# Recognizing a charged surface: a nanobody against a carboxyltransferase subunit

A site that mixes acidic and basic side chains with exposed backbone and aliphatic groups poses a problem of compensation, because each polar group that a binder covers gives up water and needs a new partner. The methylmalonyl-CoA carboxyltransferase 1.3S subunit from Rothia presented such a site, spread over strands and loops, to a 119-residue nanobody. All structures and binding outcomes described here came from computation rather than experiment.

Target sequence: MPQNSNSPQHPNEHTLHSNQDDLGPTIVCAPFAGYLTLLVGQGEHVDAGQKLAIVEALKVETLVTARTHGRVGRITHTDGSYVTGGQLLLTIVPE

Starting nanobody: QVQLQESGGGLVQAGGSLRLSCAASGFISSIYRTGWYRQAPGKEREFVAAIYSDGSTNYADSVKGRFTISRDNAKNTVYLQMNSLKPEDTAVYYCAANVEIRRRLHKYWGQGTQVTVSS

Backbone model:
């Protein structure tokens, strides 16, 4: 009886794990409001952990990194533009 | 404060070669990444190649094996060697660099250089 002791109890954990493996593009969103600097280009190959962007608010910068490998899909904002928290920045398309 | 200048574009026959240069000037602590992009009329700008501070490189599939990105750190210049050129490589080519200045990353774009490949 493998897997009895490892059953998922949380829909979010279950959904995130399953959906990342089976779904198409991974959505990358801004972690908070700030000014965007892009570190990759549309169509570029990226590995998990690769730096994608910086969002800067006042004296705080946060590095946005890839959760998966793939190719950068559509980038929806330009360098220097202001973004809000949760706003879509780009996608990573499986290859 | 930082300026990127592309050069080396022009008209070339299919099968020919060109070398583009992207020279960076101004106050620079280090360059994290320099990328080449291109835009043909009526199309979106697309990634071509990038070189990172650790020397690693990345290429779009459409140019892999034909284009080579390289860097001369003494001149703060990045090169794109373009071989076996095809008419579909016709575009304005832009360089962009992510530059560290006083421990912050900034992004700069060049003005672009036209590459035209005739059949």
């Amino acid at each position: 009886m493998p897997q009895n002791s490892n059953s998922p109890q949380h829909p979010n954990e279950h959904t995130l794990h399953s959906n990342q493996d089976d779904l198409g593009p991974t959505i990358v969103c801004a972690p908070f409001a700030g000014y965007l600097t892009l570190l990759v280009g549309q169509g570029e190959h990226v590995d998990a952990g690769q730096k994608l962007a910086i969002v800067e608010a006042l004296k705080v910068e946060t590095l946005v990194t890839a959760r998966t490998h793939g190719r950068v899909g559509r980038i929806t904002h330009t360098d220097g533009s202001y973004v809000t928290g949760g706003q879509l920045l780009l996608t990573i398309v499986p290859e | 404060q930082v300026q990127l200048q592309e050069s080396g574009g022009g008209l070339v026959q299919a099968g020919g070669s060109l070398r583009l240069s992207c020279a960076a000037s101004g106050f620079i602590s280090s360059i994290y990444r320099t990328g080449w992009y291109r835009q043909a009329p009526g199309k979106e700008r697309e990634f071509v190649a990038a070189i990172y501070s650790d020397g690693s490189t990345n290429y779009a599939d459409s140019v892999k094996g034909r284009f080579t990105i390289s860097r001369d750190n003494a001149k703060n210049t990045v090169y794109l060697q373009m071989n076996s050129l095809k008419p579909e490589d016709t575009a304005v080519y832009y360089c962009a660099a992510n530059v560290e200045i006083r421990r912050r990353l900034h992004k700069y774009w060049g003005q672009g250089t036209q590459v035209t490949v005739s059949s």

Residues are numbered sequentially along each chain, without an antibody numbering scheme. Every swap was made in the binder, and each variant was compared with its parent, the best design up to that point.

## 1. Y32W/N98T/L105M

In the starting binder, Tyr32 of CDR1 lay against target Lys51. In CDR3, Asn98 hydrogen-bonded to the backbone of target Leu38 and touched Leu39, while Leu105 rested on target Leu39 and Ile54. As a result of Y32W/N98T/L105M, predicted affinity decreased.

The variant could not be placed reliably on the target, so no contacts explained the loss and no single swap could be blamed. The starting design remained the parent.

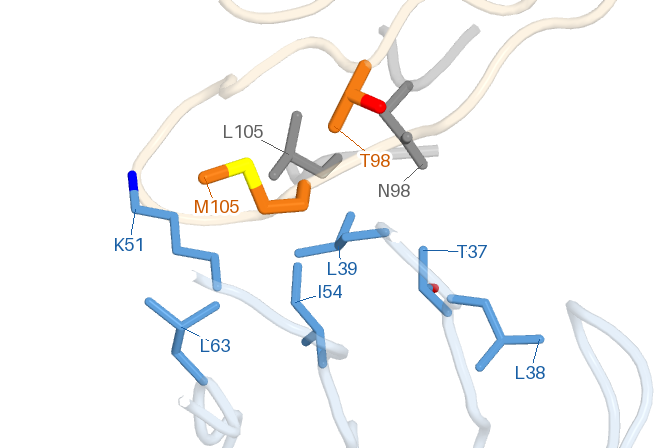
L105M and N98T near target Leu38, Leu39 and Ile54, with old side chains gray, new ones orange and target residues blue. Only one of the repeated predictions is pictured each time, with dashes for its possible hydrogen bonds; the text goes by what most predictions agree on, which may be fewer bonds.

## 2. Y52K/N98F/L105D

Tyr52 of CDR2 hydrogen-bonded to target Glu44 and Gln50. It was swapped along with binder Asn98 and Leu105, both neighbors of target Leu39. The binder bearing Y52K/N98F/L105D was predicted to engage the target more tightly than the parent did, and took its place.

Lys52 kept the bond to target Gln50, and Phe98 covered target Leu39 without the former backbone bond. Asp105 touched target Ile54 and formed a salt bridge with target Lys51, as did binder Glu100. Elsewhere, binder Arg33 lost nonpolar contacts and the binder's own Glu44 parted from target Arg74. Charge pairing around target Lys51 and an aromatic cover for the leucine plausibly outweighed these losses, though the contributions were not separated.

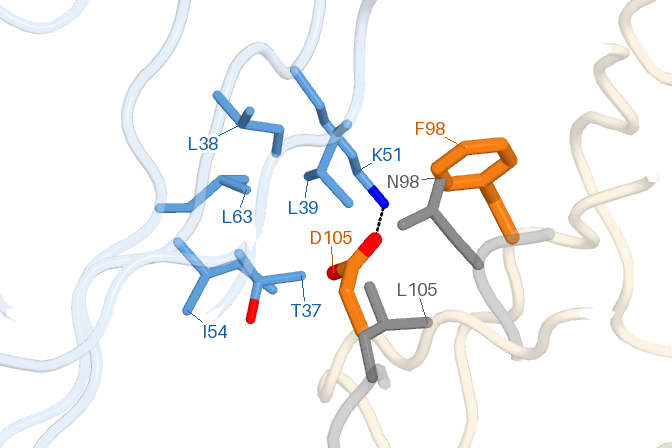
L105D and N98F beside target Leu39, Lys51 and Ile54.

## 3. N58S

Asn58 of CDR2 leaned on target Glu44 and His45 and hydrogen-bonded to the histidine's backbone. Owing to N58S, the modelled complex strengthened, and the swap was carried forward.

Ser58 preserved the backbone bond and the contact with target Glu44. With no new interaction to credit, a reasonable inference was that the shorter side chain satisfied this strand with less crowding.

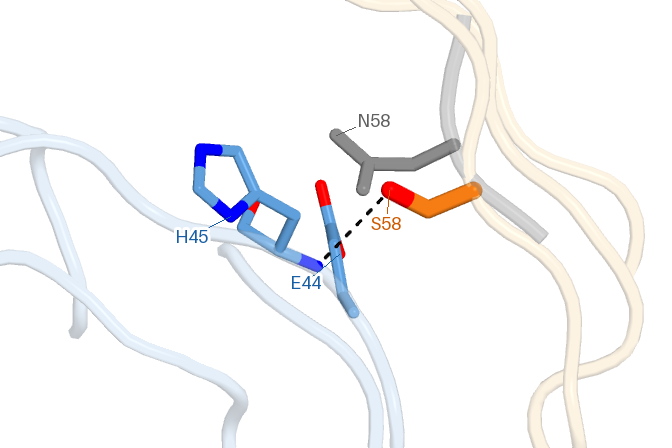
N58S beside target Glu44 and His45.

## 4. D105S

In the new parent, Asp105 of CDR3 lay against target Lys51 and paired with its charge. Carrying D105S, the nanobody was predicted to be a weaker binder than the parent, which was retained.

Ser105 touched target Ile54 but offered the lysine no countercharge. This single swap suggested that the carboxylate contributed something a small neutral group could not replace.

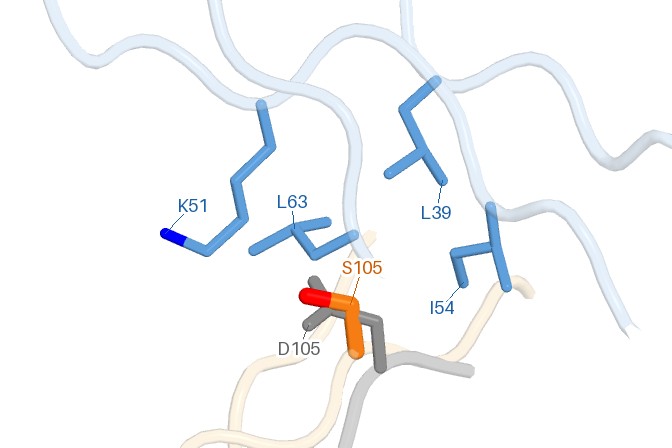
D105S among target Leu39, Lys51, Ile54 and Leu63.

## 5. R33T

Arg33 of CDR1 hydrogen-bonded to the backbone of target Leu39, touched Val40 and formed a salt bridge with target Glu44. What R33T did to predicted binding was weaken it greatly, and the swap was dropped.

Thr33 made no lasting contact. Binder Phe47 gained a contact with target Gly43, and the backbone of binder Tyr59 bonded to target Arg71, but these did not compensate. Threonine was probably too short to reach the loop backbone, and it had no charge for the glutamate.

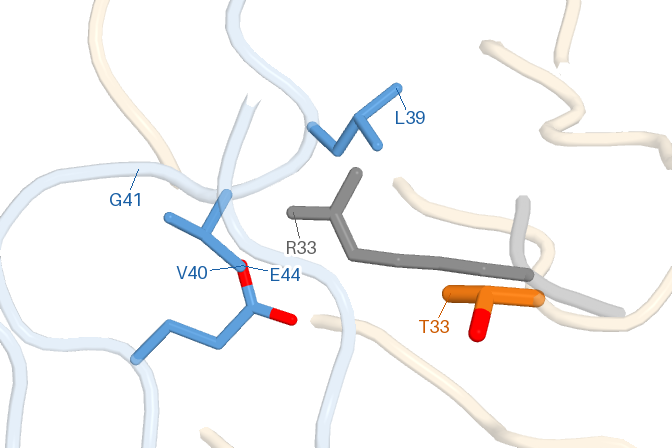
R33T near target Leu39, Val40 and Glu44.

## 6. R33V

The same binder arginine, spanning the target's Leu39 backbone and Glu44 carboxylate, was next exchanged for valine. With R33V on the binder, computed affinity fell far below that of the parent, which stayed in place.

No dependable binding geometry emerged. Valine resembles threonine in size and branching, so the results together implied that a short neutral residue served poorly here, whether polar or not.

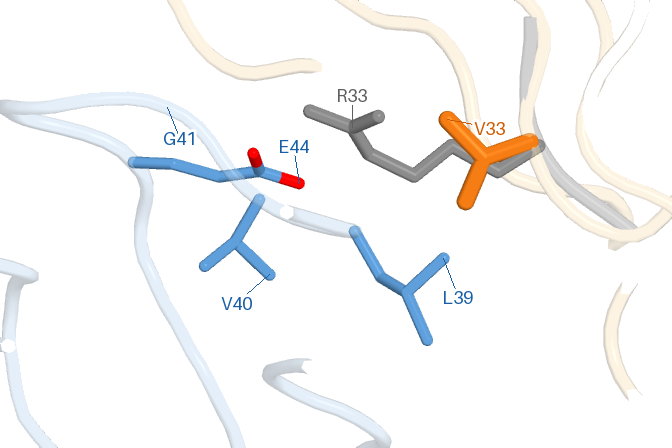
R33V, with the variant laid onto the earlier design's pose, near target Leu39, Val40 and Glu44.

## 7. Y32N/Y59S/F98Y

Binder Tyr32 rested on target Lys51, Tyr59 of CDR2 grazed target Gly43 and Arg71, and binder Phe98 covered target Leu39. As a result of Y32N/Y59S/F98Y, predicted affinity decreased sharply, and none of the swaps was kept.

Tyr98 still covered the leucine and Ser59 brushed target Gly43 and His45, but Asn32 found no stable partner. An aromatic ring can lie along the methylene chain of a lysine, and losing that arrangement was a likely cause, although the other swaps could have contributed.

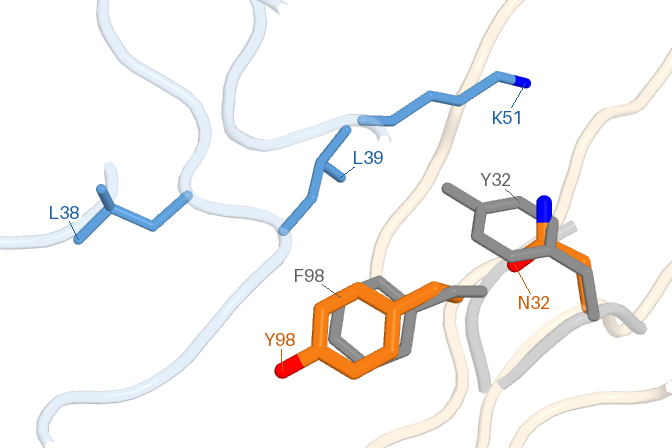
F98Y and Y32N near target Leu38, Leu39 and Lys51.

## 8. Y32F/R33I/A50V

This variant altered binder Tyr32, beside target Lys51, and binder Arg33, which linked the target's Leu39 backbone to its Glu44. It also enlarged Ala50 of CDR2, which only just reached that glutamate. The binder bearing Y32F/R33I/A50V was expected to engage the target far less tightly than the parent did, and was set aside.

Its position on the target was uncertain. Judging from the earlier single swaps, removing the arginine could have sufficed, so little was learned about Phe32 or Val50 in the binder.

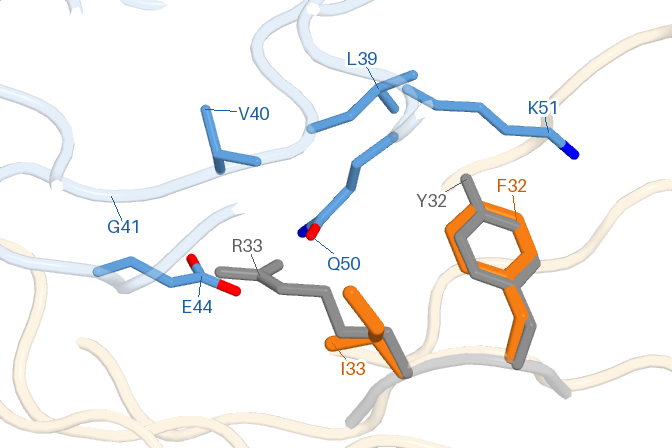
R33I and Y32F, with the variant laid onto the earlier design's pose, near target Leu39, Glu44, Gln50 and Lys51.

## 9. Y32G

Here binder Tyr32 alone was changed, removing the ring that lay on target Lys51. Owing to Y32G, the modelled complex weakened markedly, and the tyrosine was retained.

The variant had no well-defined placement to inspect. The result pointed to a need for the side chain, though glycine might also have loosened CDR1 immediately beside binder Arg33.

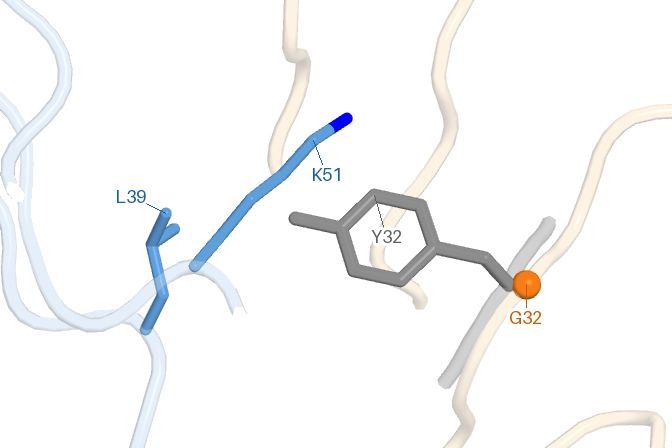
Y32G near target Leu39 and Lys51.

## 10. K52Y/S58N/Y59Q

In the parent's CDR2, Lys52 paired with target Asp47 and bonded to Gln50, Ser58 held the backbone of target His45, and Tyr59 skimmed target Gly43 and Arg71. Carrying K52Y/S58N/Y59Q, the nanobody was computed to be a weaker binder, leaving the parent unchanged.

The restored Tyr52 hydrogen-bonded to target Glu44 and Gln50 but could not form the salt bridge. Asn58 resumed its original contacts, and Gln59 had no persistent partner. The decline agreed with the earlier preference for serine at binder position 58, and the lost charge pair may have added to it.

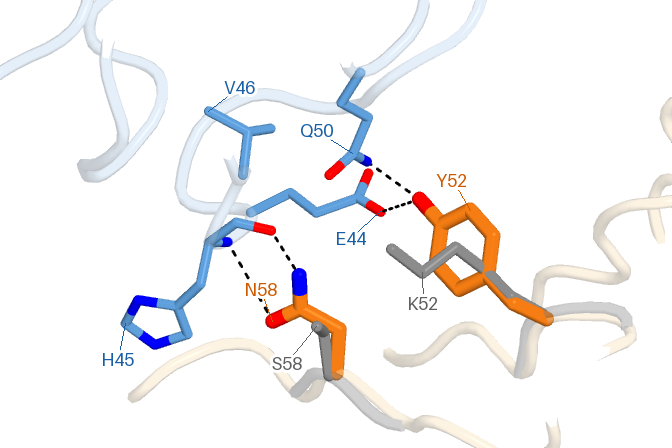
K52Y and S58N, with the old binder laid onto the new pose, near target Glu44, His45 and Gln50.

## 11. R33K

Binder Arg33, which engaged the target's Leu39 backbone, Val40 and Glu44, was replaced by lysine. The predicted effect of R33K was to strengthen binding, and this variant became the parent.

Lys33 kept the backbone hydrogen bond and the salt bridge while giving up target Val40. Binder Phe47 gained contact with target Gly43 and binder Asp105 with target Leu39, whereas binder Ser58 lost touch with target Glu44. A long, cationic hydrogen-bond donor appeared to be the requirement, and the smaller ammonium group perhaps let the surrounding surfaces settle better than guanidinium had.

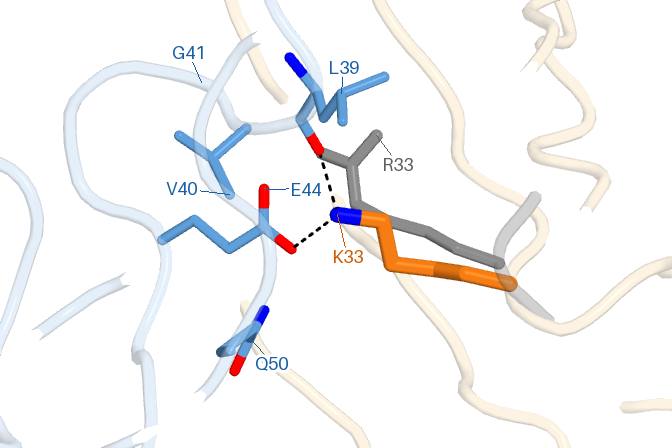
R33K near target Leu39, Val40, Glu44 and Gln50.

## 12. Y59G

Binder Tyr59 made only glancing contact with target Gly43 and Arg71. With Y59G on the binder, predicted affinity roughly matched the parent's, and the swap was not adopted.

The Gly59 backbone hydrogen-bonded to target Arg71, while binder Asp105 came near the like charge of target Glu61. These effects may have cancelled, and the ring itself seemed to contribute little.

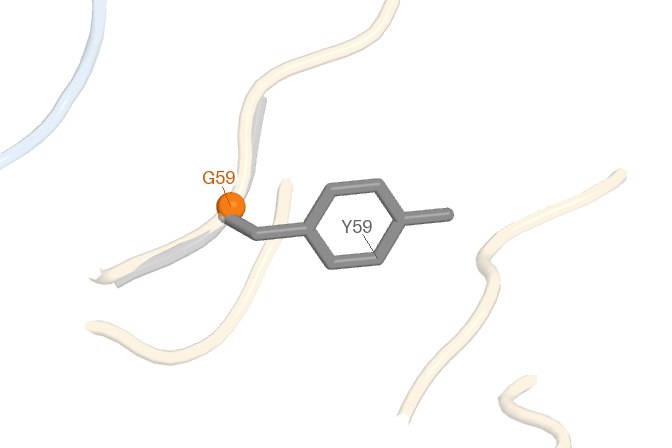
Y59G, with no target residue close enough to be drawn.

## 13. R104N

Arg104 of CDR3 lay against target Glu61 and formed a salt bridge with it. After R104N, computed affinity held about level, and the parent was kept.

Asn104 scarcely reached the glutamate. The original ion pair may have gained little over the hydration of its separate charges, a reminder that a visible salt bridge need not add much to binding.

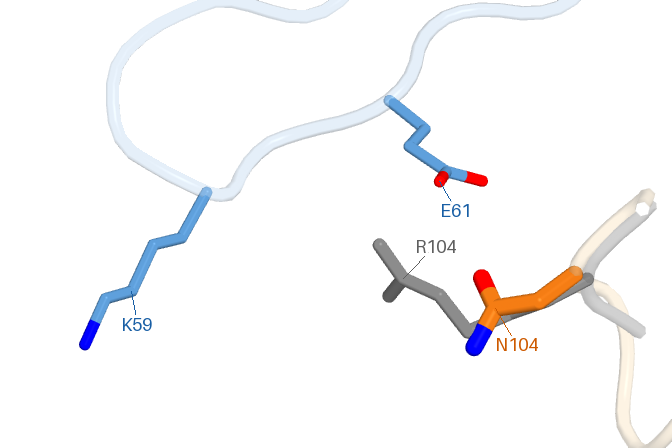
R104N near target Lys59 and Glu61.

## 14. I31T/S58N/H106G

Ile31 of CDR1 and His106 of CDR3 had no regular contact with the target, whereas binder Ser58 touched target His45 and bonded to its backbone. The binder bearing I31T/S58N/H106G was predicted to engage the target less tightly than the parent did, and was discarded.

Thr31 and Gly106 remained unengaged, and Asn58 kept the backbone bond while adding contact with target Glu44. Binder Lys107 reached target Thr37, but binder Asp105 left target Leu39 and approached the negative charge of target Glu61. Asparagine again accompanied a poorer result, although the other swaps could have altered the loops indirectly.

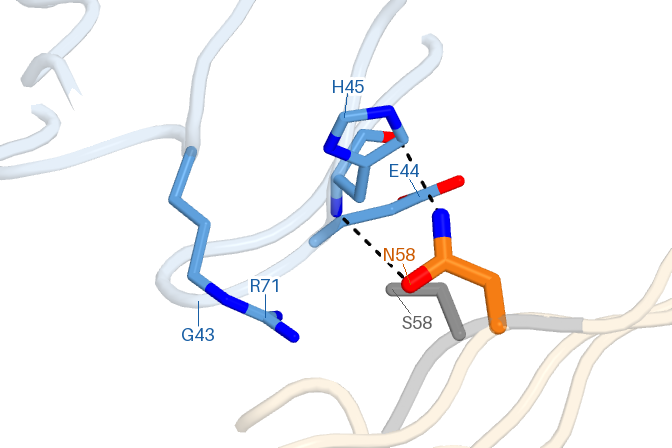
S58N near target Gly43, Glu44, His45 and Arg71.

## 15. K33Y

Binder Lys33 joined the backbone of target Leu39 to the carboxylate of target Glu44. Owing to K33Y, the modelled complex weakened severely, and lysine stayed.

No trustworthy arrangement of the partners was found. Tyrosine is long and can donate a hydrogen bond, so the loss suggested that this position also needed positive charge, flexibility or both.

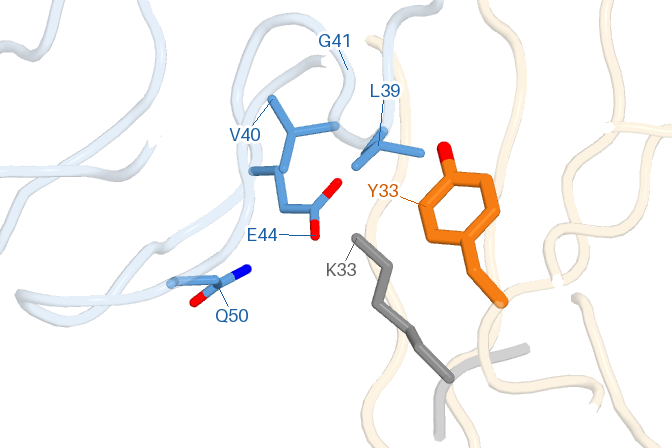
K33Y near target Leu39, Val40, Glu44 and Gln50.

## 16. A50H/F98W/D105Q

Binder Ala50 sat at the edge of target Glu44, and binder Phe98 covered target Leu39. Binder Asp105 touched target Leu39 and Ile54 while pairing with Lys51. Carrying A50H/F98W/D105Q, the nanobody was expected to be a much weaker binder than the parent, and was not pursued.

The model was too uncertain to supply contacts. Every swap added bulk and one removed a useful charge, so crowding and lost ion pairing were both possible explanations.

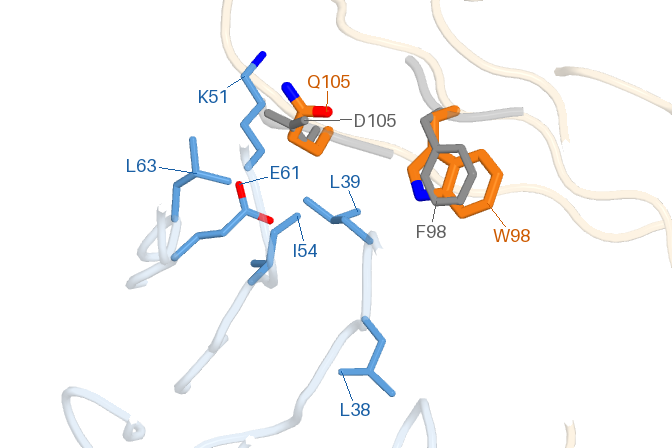
D105Q and F98W near target Leu39, Lys51, Ile54 and Glu61.

## 17. S58F

Binder Ser58 sat against target His45, hydrogen-bonded to its backbone. What S58F did to computed binding was weaken it greatly, so serine was retained.

Phe58 lost the bond and only brushed the histidine. Binder Tyr32 also separated from target Lys51, and binder Lys52 from target Asp47. The ring probably could not fit so close to the strand and displaced other parts of the interface.

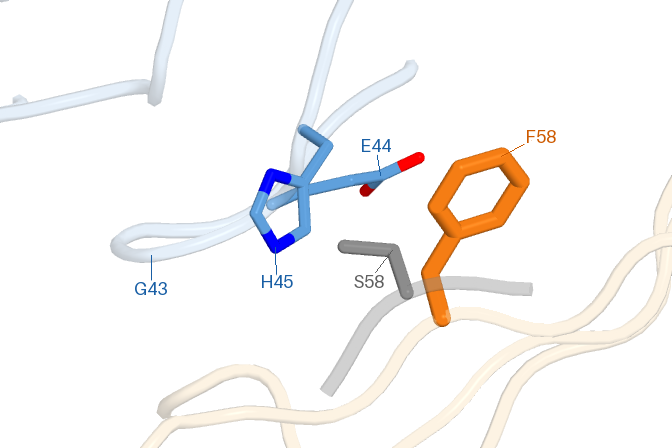
S58F beside target Gly43, Glu44 and His45.

## The final design

The best design was variant 11, which carried R33K/Y52K/N58S/N98F/L105D relative to the start. It was predicted to bind far better than the starting nanobody, through a confidently modelled interface.

Final nanobody: QVQLQESGGGLVQAGGSLRLSCAASGFISSIYKTGWYRQAPGKEREFVAAIKSDGSTSYADSVKGRFTISRDNAKNTVYLQMNSLKPEDTAVYYCAAFVEIRRRDHKYWGQGTQVTVSS

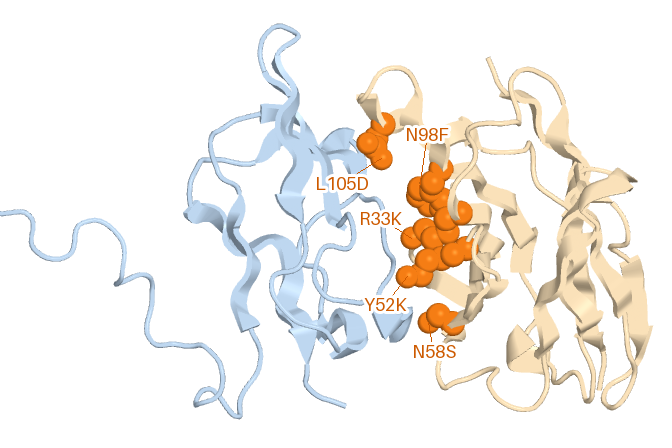
The whole final complex, with the target pale blue, the binder pale orange and the side chains that differ from the start as orange spheres.

## What this target wants from a binder

The predictions most clearly favored a long, flexible cation at binder position 33, able to reach both the Leu39 backbone and Glu44 of the target, with lysine preferred to arginine. At position 58 they favored small, polar serine against the backbone of target His45. Around target Lys51 they favored a tyrosine ring at binder position 32 and a carboxylate at 105.

Binder Lys52, facing target Asp47 and Gln50, and binder Phe98, covering target Leu39, belonged to the favored combination but were never tested alone. Binder Phe47, Asp61, Glu100 and Lys107 also made contacts but were never varied. Positions 59 and 104 each tolerated a smaller residue.

The predictions argued against short neutral or aromatic residues at binder position 33, added bulk at 58, removal of the ring at 32 and loss of the acid at 105. On this surface they favored side chains whose length placed the matching charge or hydrogen bond without crowding their neighbors.